# Exploring a nanobody interface, substitution by substitution

The target is a 3-keto-disaccharide hydrolase domain-containing protein from the Terrabacteria group.

Target sequence: MSEMLRLRTLSLEVSSKLWRVDESREEPVLQLLGNTDVDHMGGQVALIDYAGNDYSMESEMRFVANHLSQDGAGWFGFAIRAQDLRNYEVVWFMPGAERGSTVAYLPVAHGIVPWWTEAYATQEKGTVRIPADAWFRARVDVRGSIIKVYVDGQFVFEKKLTYYLSSGRPGLYVGTATDAEFRRIVLSEL

Starting nanobody: EVQLVESGGGLVQAGGSLRLFCAASGFTISDADIAWLRQAPGKRREWVALIVFNDYTAYADSVKDRFTISRDNAKNTVSLQMNSLKPEDTAIYFCARDFAGLPELWGQGTQVTVSS

Predicted complex (target, then binder):
């Protein structure tokens, strides 16, 4: 049985009890903390109850920790076109040092990254710098099979999605051993 | 041709040290994310260490503070310095190139055997 959380007017179906909402702050914060899961083949998701297929999703995001690292190595971001907690697509971000950050896309099937997904994956390295110790604002626009990804208003990449999922819910994603926080989540119809 | 070749494995006494090397050809290693993984007999392949193109690193708990991953851009190699070795570190060690979080290119592996 899946769990549901509320964040302001949003209703979220969450993948585990590690997802929490901290309402004690000026802006409510959706948190995934204490994530010791070292499985590289899946992640933690919180899926927003939303019926539209074309949307723009924005969130401020913050890296908190990676339980396997002393620096900003970590994976967190958006779920898109999610059918359920185990079948979705991901746009993830990793903080960057002087040489910059990684922003990437990949699909997830049955709770794992399938062996054929490198044919569908995209990554961009060094175009943006995401701090490991501060909030940044991310955006993904989903219109049909085209996505556009932005970090602090800067365009990162556009991709035509060719994986067979065609629709589904937006949400938040946290990967291997990573703790992250999200706030000021805005979902707009495109 | 794009490939990774591991070397530096061997037999070592418990408490000893060994340095593994991962040599890349056909691509520039400083632009890549490189991981070390290992597989002990009868066990699943497990992740050991990662170096990201931007020099961030991560280590499995079982090797934290004993192993160090580093990159030598001039030699187009990544290495794994393994200190305070234990019998449970016995495995075939592989290096792999990571793409978007997915290992995409593998070496043949190098055997490390740690005796009591």
């Amino acid at each position: 049985m899946s769990e549901m959380l509320r964040l302001r007017t949003l209703s979220l179906e969450v993948s585990s009890k590690l997802w929490r909402v901290d309402e004690s702050r000026e802006e409510p914060v959706l948190q995934l903390l204490g994530n010791t899961d070292v499985d590289h083949m899946g992640g933690q998701v919180a899926l927003i109850d939303y019926a539209g297929n074309d949307y723009s999703m924005e969130s401020e995001m913050r890296f908190v920790a990676n339980h396997l690292s002393q620096d900003g190595a970590g994976w967190f971001g958006f779920a898109i076109r999610a059918q359920d907690l185990r079948n979705y697509e991901v746009v993830w971000f990793m903080p960057g040092a002087e040489r910059g950050s990684t922003v990437a896309y990949l699909p997830v099937a049955h709770g794992i990254v399938p062996w054929w997904t490198e044919a569908y994956a995209t990554q961009e390295k060094g175009t943006v710098r995401i701090p490991a110790d501060a909030w940044f604002r991310a955006r993904v626009d989903v219109r049909g099979s085209i996505i556009k990804v932005y970090v602090d208003g800067q365009f990162v990449f556009e991709k035509k999605l060719t994986y067979y999922l065609s629709s589904g819910r937006p949400g938040l994603y946290v990967g291997t051993a990573t703790d992250a926080e999200f706030r000021r989540i805005v979902l707009s119809e495109l | 041709e794009v490939q990774l070749v591991e070397s530096g494995g061997g037999l070592v006494q418990a408490g000893g040290s060994l340095r593994l090397f991962c040599a890349a050809s056909g691509f520039t290693i400083s632009d890549a994310d490189i991981a070390w993984l290992r597989q002990a007999p009868g066990k699943r392949r497990e992740w050991v260490a990662l170096i990201v193109f931007n020099d961030y690193t991560a280590y499995a708990d079982s090797v934290k503070d004993r192993f160090t991953i580093s990159r030598d851009n001039a030699k187009n190699t990544v290495s794994l310095q393994m200190n305070s070795l234990k019998p449970e570190d016995t495995a075939i060690y592989f290096c792999a190139r990571d793409f978007a979080g997915l290992p995409e290119l593998w070496g043949q592996g190098t055997q490390v055997t740690v005796s009591s």

The site consists mostly of target loops, including those around Leu68 and Arg99, with strands carrying Trp92, Gln123 and Lys125 and a helical segment at Glu118. Numbering is sequential along each chain and follows no antibody scheme.

All structures and effects on binding here are computed, not measured. Each step makes a substitution in the parent sequence, meaning the best design so far, and is compared with it.

## The CDR2 and CDR3 contacts

Step 1. The backbone of binder Thr57 hydrogen-bonds to target Ser69 and Asp71. What does p.Thr57Ile do?

Prediction: It ranks far lower, and the parent stays. The variant cannot be placed reliably on the target, so its contacts offer no explanation.

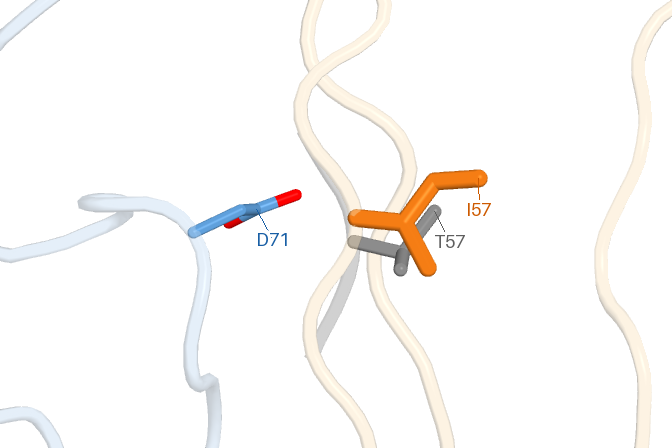
Binder p.Thr57Ile beside target Asp71, with the old side chain gray, the new one orange and the target blue. In every panel, a dashed line is a polar contact in that particular model; the description keeps to bonds found in a majority of the models.

Step 2. Binder Phe53 rests against target Arg99, Ser101, Lys125 and Gly126, and its backbone bonds to Arg99. How does p.Phe53Ile fare?

Prediction: Predicted affinity decreases sharply, and no dependable bound arrangement emerges. A branched side chain may be unable to cover the surface that the flat ring spans.

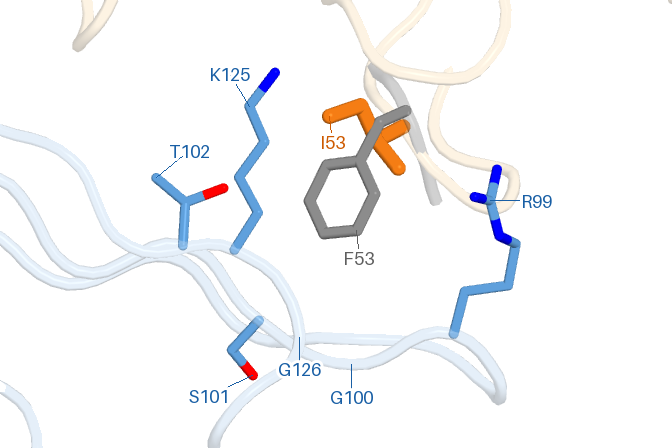
Binder p.Phe53Ile, overlaid on the parent pose, with target Arg99, Ser101, Lys125 and Gly126.

Step 3. Binder Phe99 lies against target Ala121, Thr122 and Gln123. What follows from p.Phe99Gly?

Prediction: The variant comes out far behind, with its placement uncertain. Glycine probably gives up the packing and loosens CDR3.

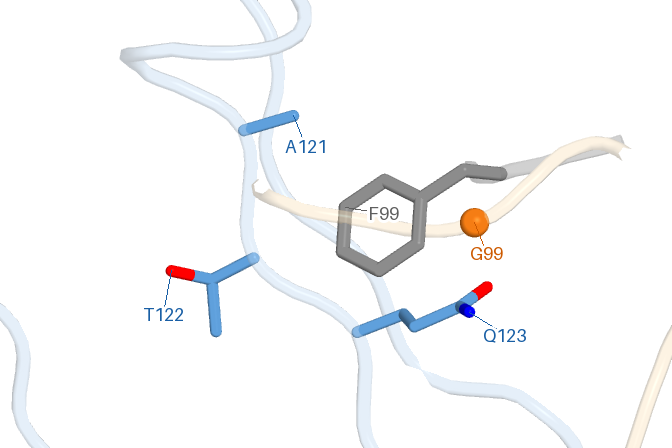
Binder p.Phe99Gly, overlaid on the parent pose, with target Ala121, Thr122 and Gln123.

Step 4. What about p.Phe99Tyr, which adds a hydroxyl to the ring touching those same residues?

Prediction: It also ranks far lower and yields no reliable complex. The hydroxyl may lack room or a bonding partner, and Phe99 stays.

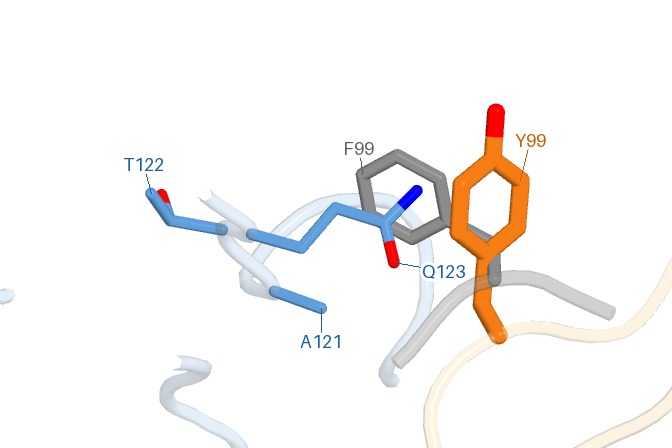
Binder p.Phe99Tyr, overlaid on the parent pose, with target Ala121, Thr122 and Gln123.

## The target loops around Leu68 and Arg99

Step 5. Binder Ala58 only grazes target Leu68 and Ser69. What does p.Ala58Leu change?

Prediction: Predicted affinity increases, and this becomes the parent sequence. Leu58 settles against target Leu68, Ser69, Ala73 and Trp75, apparently filling a largely nonpolar space that alanine leaves open.

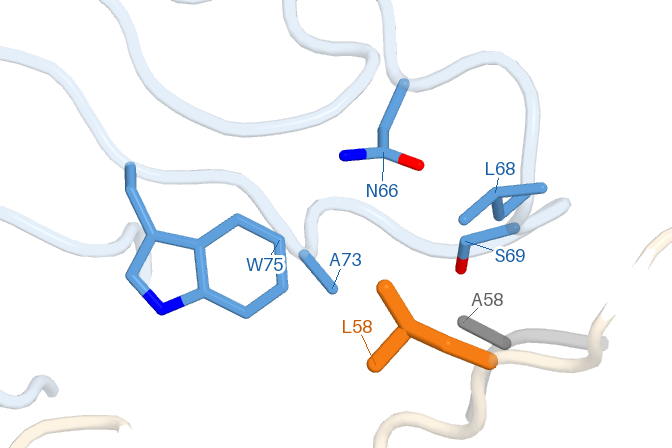
Binder p.Ala58Leu among target Asn66, Leu68, Ser69, Ala73 and Trp75.

Step 6. Binder Ser30 hydrogen-bonds through its backbone to target Arg99. How does p.Ser30Asp compare?

Prediction: It ranks about level and is not kept. Asp30 retains the backbone bond and forms a salt bridge to Arg99, but binder Asp31 loses its own bridge to that arginine. The gain and loss plausibly cancel.

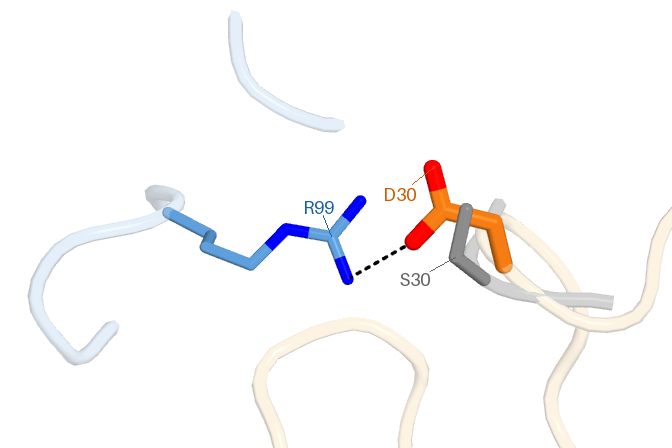
Binder p.Ser30Asp beside target Arg99.

Step 7. Binder Leu58 contacts target Leu68, Ser69, Ala73 and Trp75. What happens with its isomer, in p.Leu58Ile?

Prediction: The variant ranks lower. Ile58 keeps the other contacts but no longer packs against Ser69, suggesting that shape matters here as well as hydrophobicity.

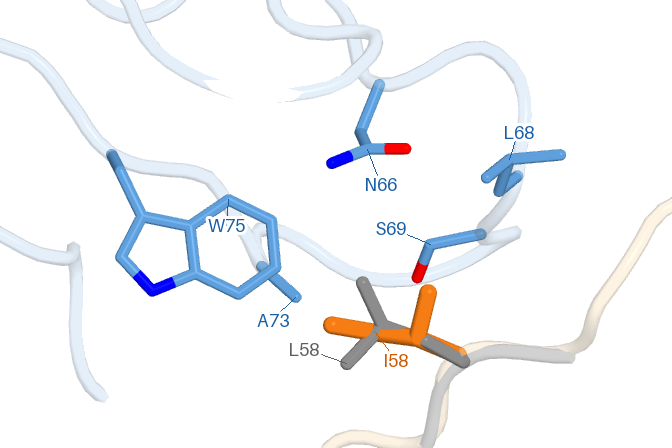
Binder p.Leu58Ile among target Asn66, Leu68, Ser69, Ala73 and Trp75.

Step 8. Binder Tyr56 touches the target stretches Asp71 to Ala73 and Pro95 to Ala97, and hydrogen-bonds to the Ala97 backbone. Where does p.Tyr56Leu rank?

Prediction: It comes out behind, so Tyr56 stays. Leu56 touches target Asp71, Ala73 and Met94, but loses the hydrogen bond and the packing from Pro95 to Ala97. Tyrosine seems better able to span both loops.

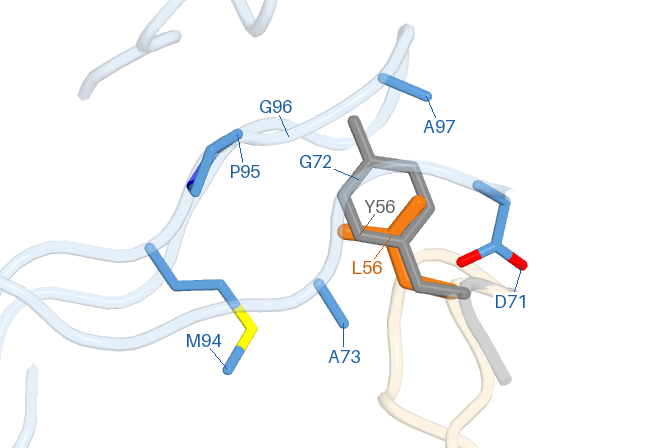
Binder p.Tyr56Leu with target Asp71 to Ala73 and Met94 to Ala97.

## Around target Gln123, Lys125 and the helix

Step 9. The backbone of binder Ala100 hydrogen-bonds to target Gln123. What is the effect of p.Ala100Gly?

Prediction: Predicted affinity decreases. Gly100 loses that bond and merely brushes target Trp92, Leu106 and Gln123. Alanine's methyl group may help hold the backbone in a bonding position.

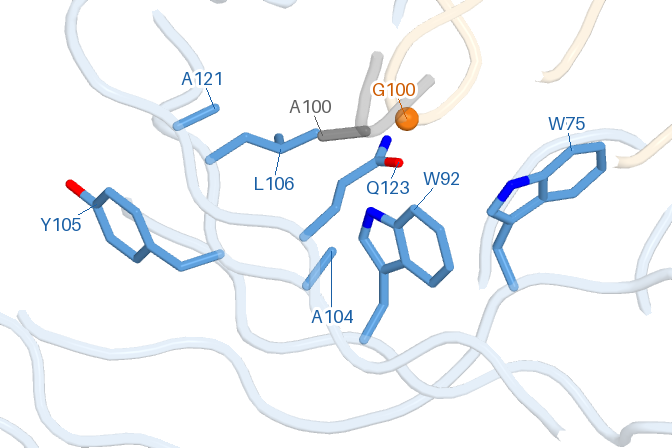
Binder p.Ala100Gly with target residues including Trp92, Leu106 and Gln123.

Step 10. Binder Phe99 still lies along target Ala121 to Gln123. How does the larger ring of p.Phe99Trp do?

Prediction: It ranks far lower, with no trustworthy placement. Since glycine and tyrosine also fall well behind, this position appears to favor both the size and the nonpolar edge of phenylalanine.

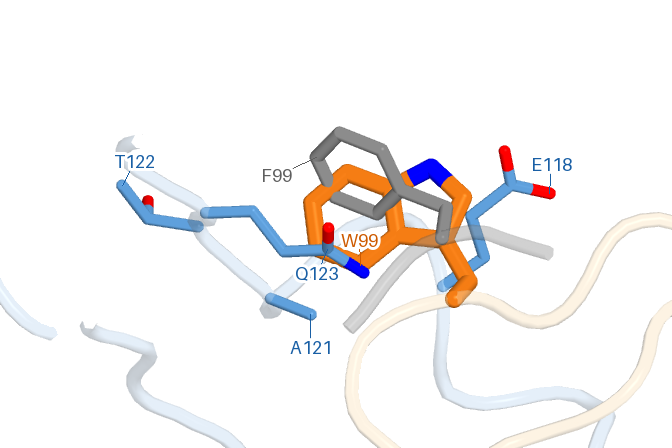
Binder p.Phe99Trp with target Glu118, Ala121, Thr122 and Gln123.

Step 11. Binder Asp33, in CDR1, forms a salt bridge with target Lys125. What does p.Asp33Trp bring?

Prediction: It is predicted to be very harmful, and the bound geometry is uncertain. The lost charge pair, the added bulk or both could be responsible.

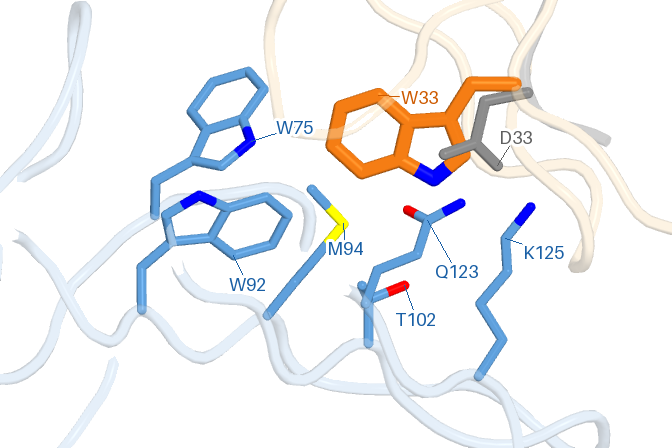
Binder p.Asp33Trp, overlaid on the parent pose, near target Trp92, Met94 and Lys125.

Step 12. Binder Asp98 makes only glancing contact with target Gln123. What would you expect of p.Asp98Gly?

Prediction: Predicted affinity decreases steeply, and no reliable complex results. So faint a contact does not explain this; Asp98 may instead support the shape of CDR3.

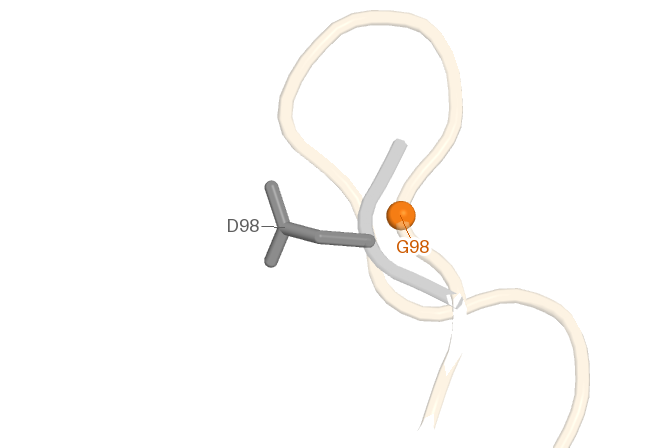
Binder p.Asp98Gly, overlaid on the parent pose, with no target residue close enough to draw.

Step 13. Binder Asp33 remains paired with target Lys125. How does p.Asp33Tyr fare?

Prediction: It comes out far behind and cannot be positioned with confidence. Like tryptophan, tyrosine removes the charge while adding bulk, so these possible causes cannot be separated.

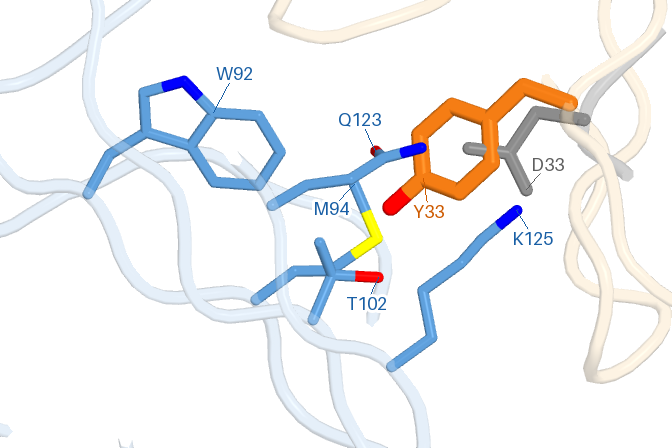
Binder p.Asp33Tyr, overlaid on the parent pose, near target Trp92, Met94 and Lys125.

Step 14. Binder Leu102 leans on target Val113, Thr117 and Glu118. What does p.Leu102Arg do?

Prediction: The variant ranks far lower, with unresolved placement, and the parent stays. Although Glu118 offers an opposite charge, this spot probably favors compact nonpolar packing over a long, charged side chain.

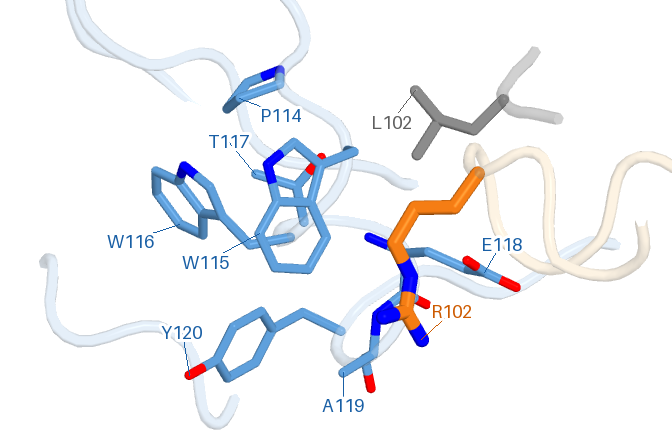
Binder p.Leu102Arg, overlaid on the parent pose, with target Pro114 to Tyr120.

## The patches at target Leu68 and Glu118

Step 15. Binder Leu58 sits against target Leu68, Ser69, Ala73 and Trp75. What follows from p.Leu58Glu?

Prediction: Predicted affinity decreases greatly, leaving no dependable bound structure. Burying a carboxylate among mostly nonpolar neighbors is likely to be costly.

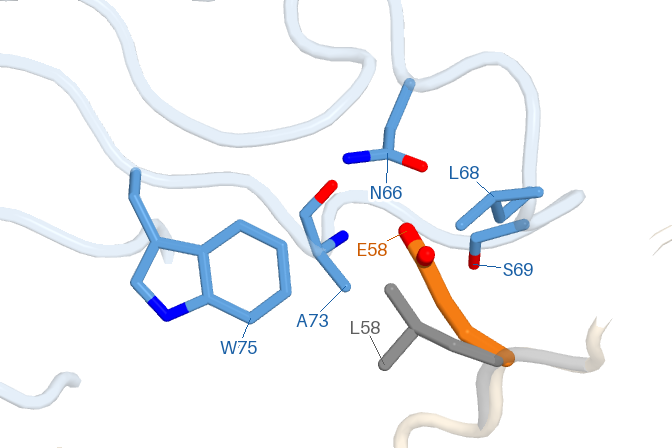
Binder p.Leu58Glu, overlaid on the parent pose, among target Leu68, Ser69, Ala73 and Trp75.

Step 16. Binder Thr57 bonds through its backbone to target Ser69 and Asp71, and in this parent its side chain also bonds to Asp71. How does p.Thr57Ile fare here?

Prediction: It comes out ahead and becomes the parent sequence. Ile57 keeps the backbone bonds but gives up the side-chain bond. Elsewhere, contacts seen in the starting design return: binder Leu50 meets target Trp75, and the binder's Ala100 backbone bonds to target Trp92.

The same substitution ranks far lower in step 1, and the parents differ only at position 58. Perhaps Leu58 anchors CDR2 so that isoleucine can improve its seating.

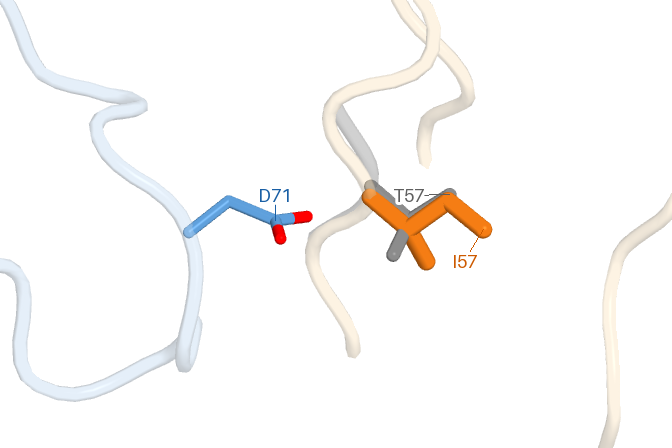
Binder p.Thr57Ile beside target Asp71.

Step 17. Binder Tyr59 and target Leu68 share a backbone-to-backbone hydrogen bond. What is the effect of p.Tyr59Arg?

Prediction: It is predicted to be harmless but brings no clear gain, so Tyr59 stays. Arg59 makes the same bond, which presumably depends little on the side chain.

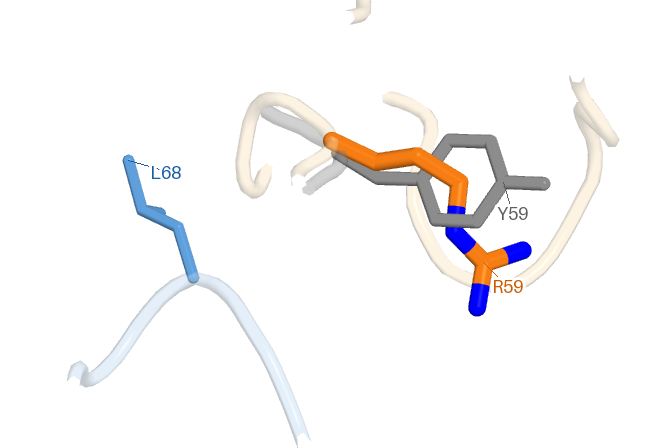
Binder p.Tyr59Arg beside target Leu68.

Step 18. Binder Glu104 touches target Glu118, placing like charges close together. Where does p.Glu104Asp rank?

Prediction: The ranking is essentially unchanged, and Glu104 stays. Asp104 still touches Glu118 and is still negative, so any repulsion probably persists.

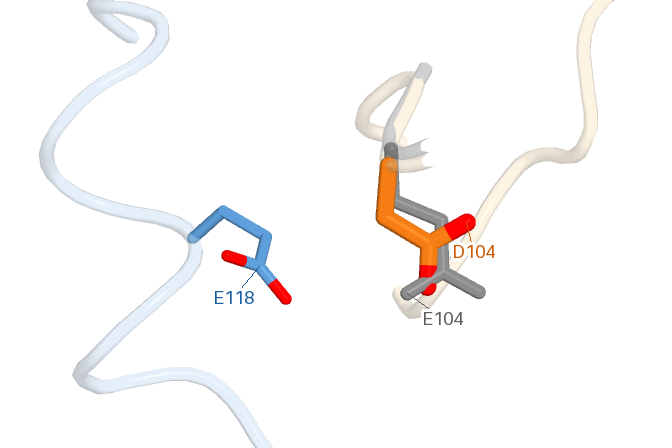
Binder p.Glu104Asp beside target Glu118.

## The whole interface

The best design carries p.Thr57Ile + p.Ala58Leu and ranks higher than the start, with moderate confidence in its predicted interface.

Final nanobody: EVQLVESGGGLVQAGGSLRLFCAASGFTISDADIAWLRQAPGKRREWVALIVFNDYILYADSVKDRFTISRDNAKNTVSLQMNSLKPEDTAIYFCARDFAGLPELWGQGTQVTVSS

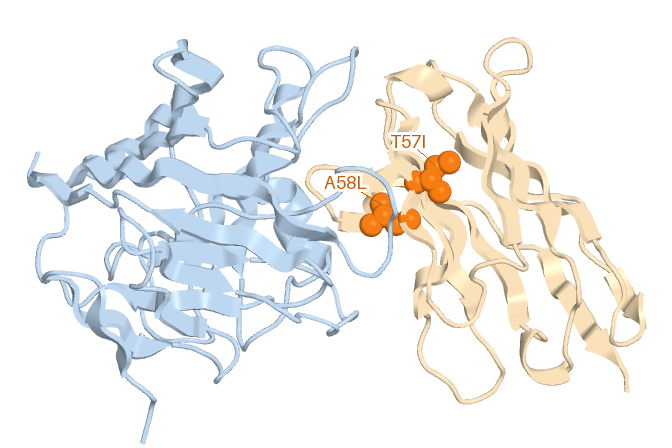
The final complex, with the target pale blue, the binder pale orange and side chains that differ from the start as orange spheres.

In CDR2, the predictions favor leucine at binder position 58, against target Leu68, Ser69, Ala73 and Trp75, over alanine, isoleucine and especially glutamate. They favor isoleucine at 57 alongside that leucine, but not alongside alanine. They also prefer aromatic Phe53 and Tyr56 to the aliphatic replacements tried.

Elsewhere on the binder, they favor small, acidic Asp33 opposite target Lys125, Phe99 along target Ala121 to Gln123, and nonpolar Leu102 near target Val113. They argue against bulky aromatics at 33, larger rings at 99, arginine at 102, and glycine at 98, 99 or 100. Binder positions 30, 59 and 104 tolerate the substitutions tried, with no clear predicted benefit.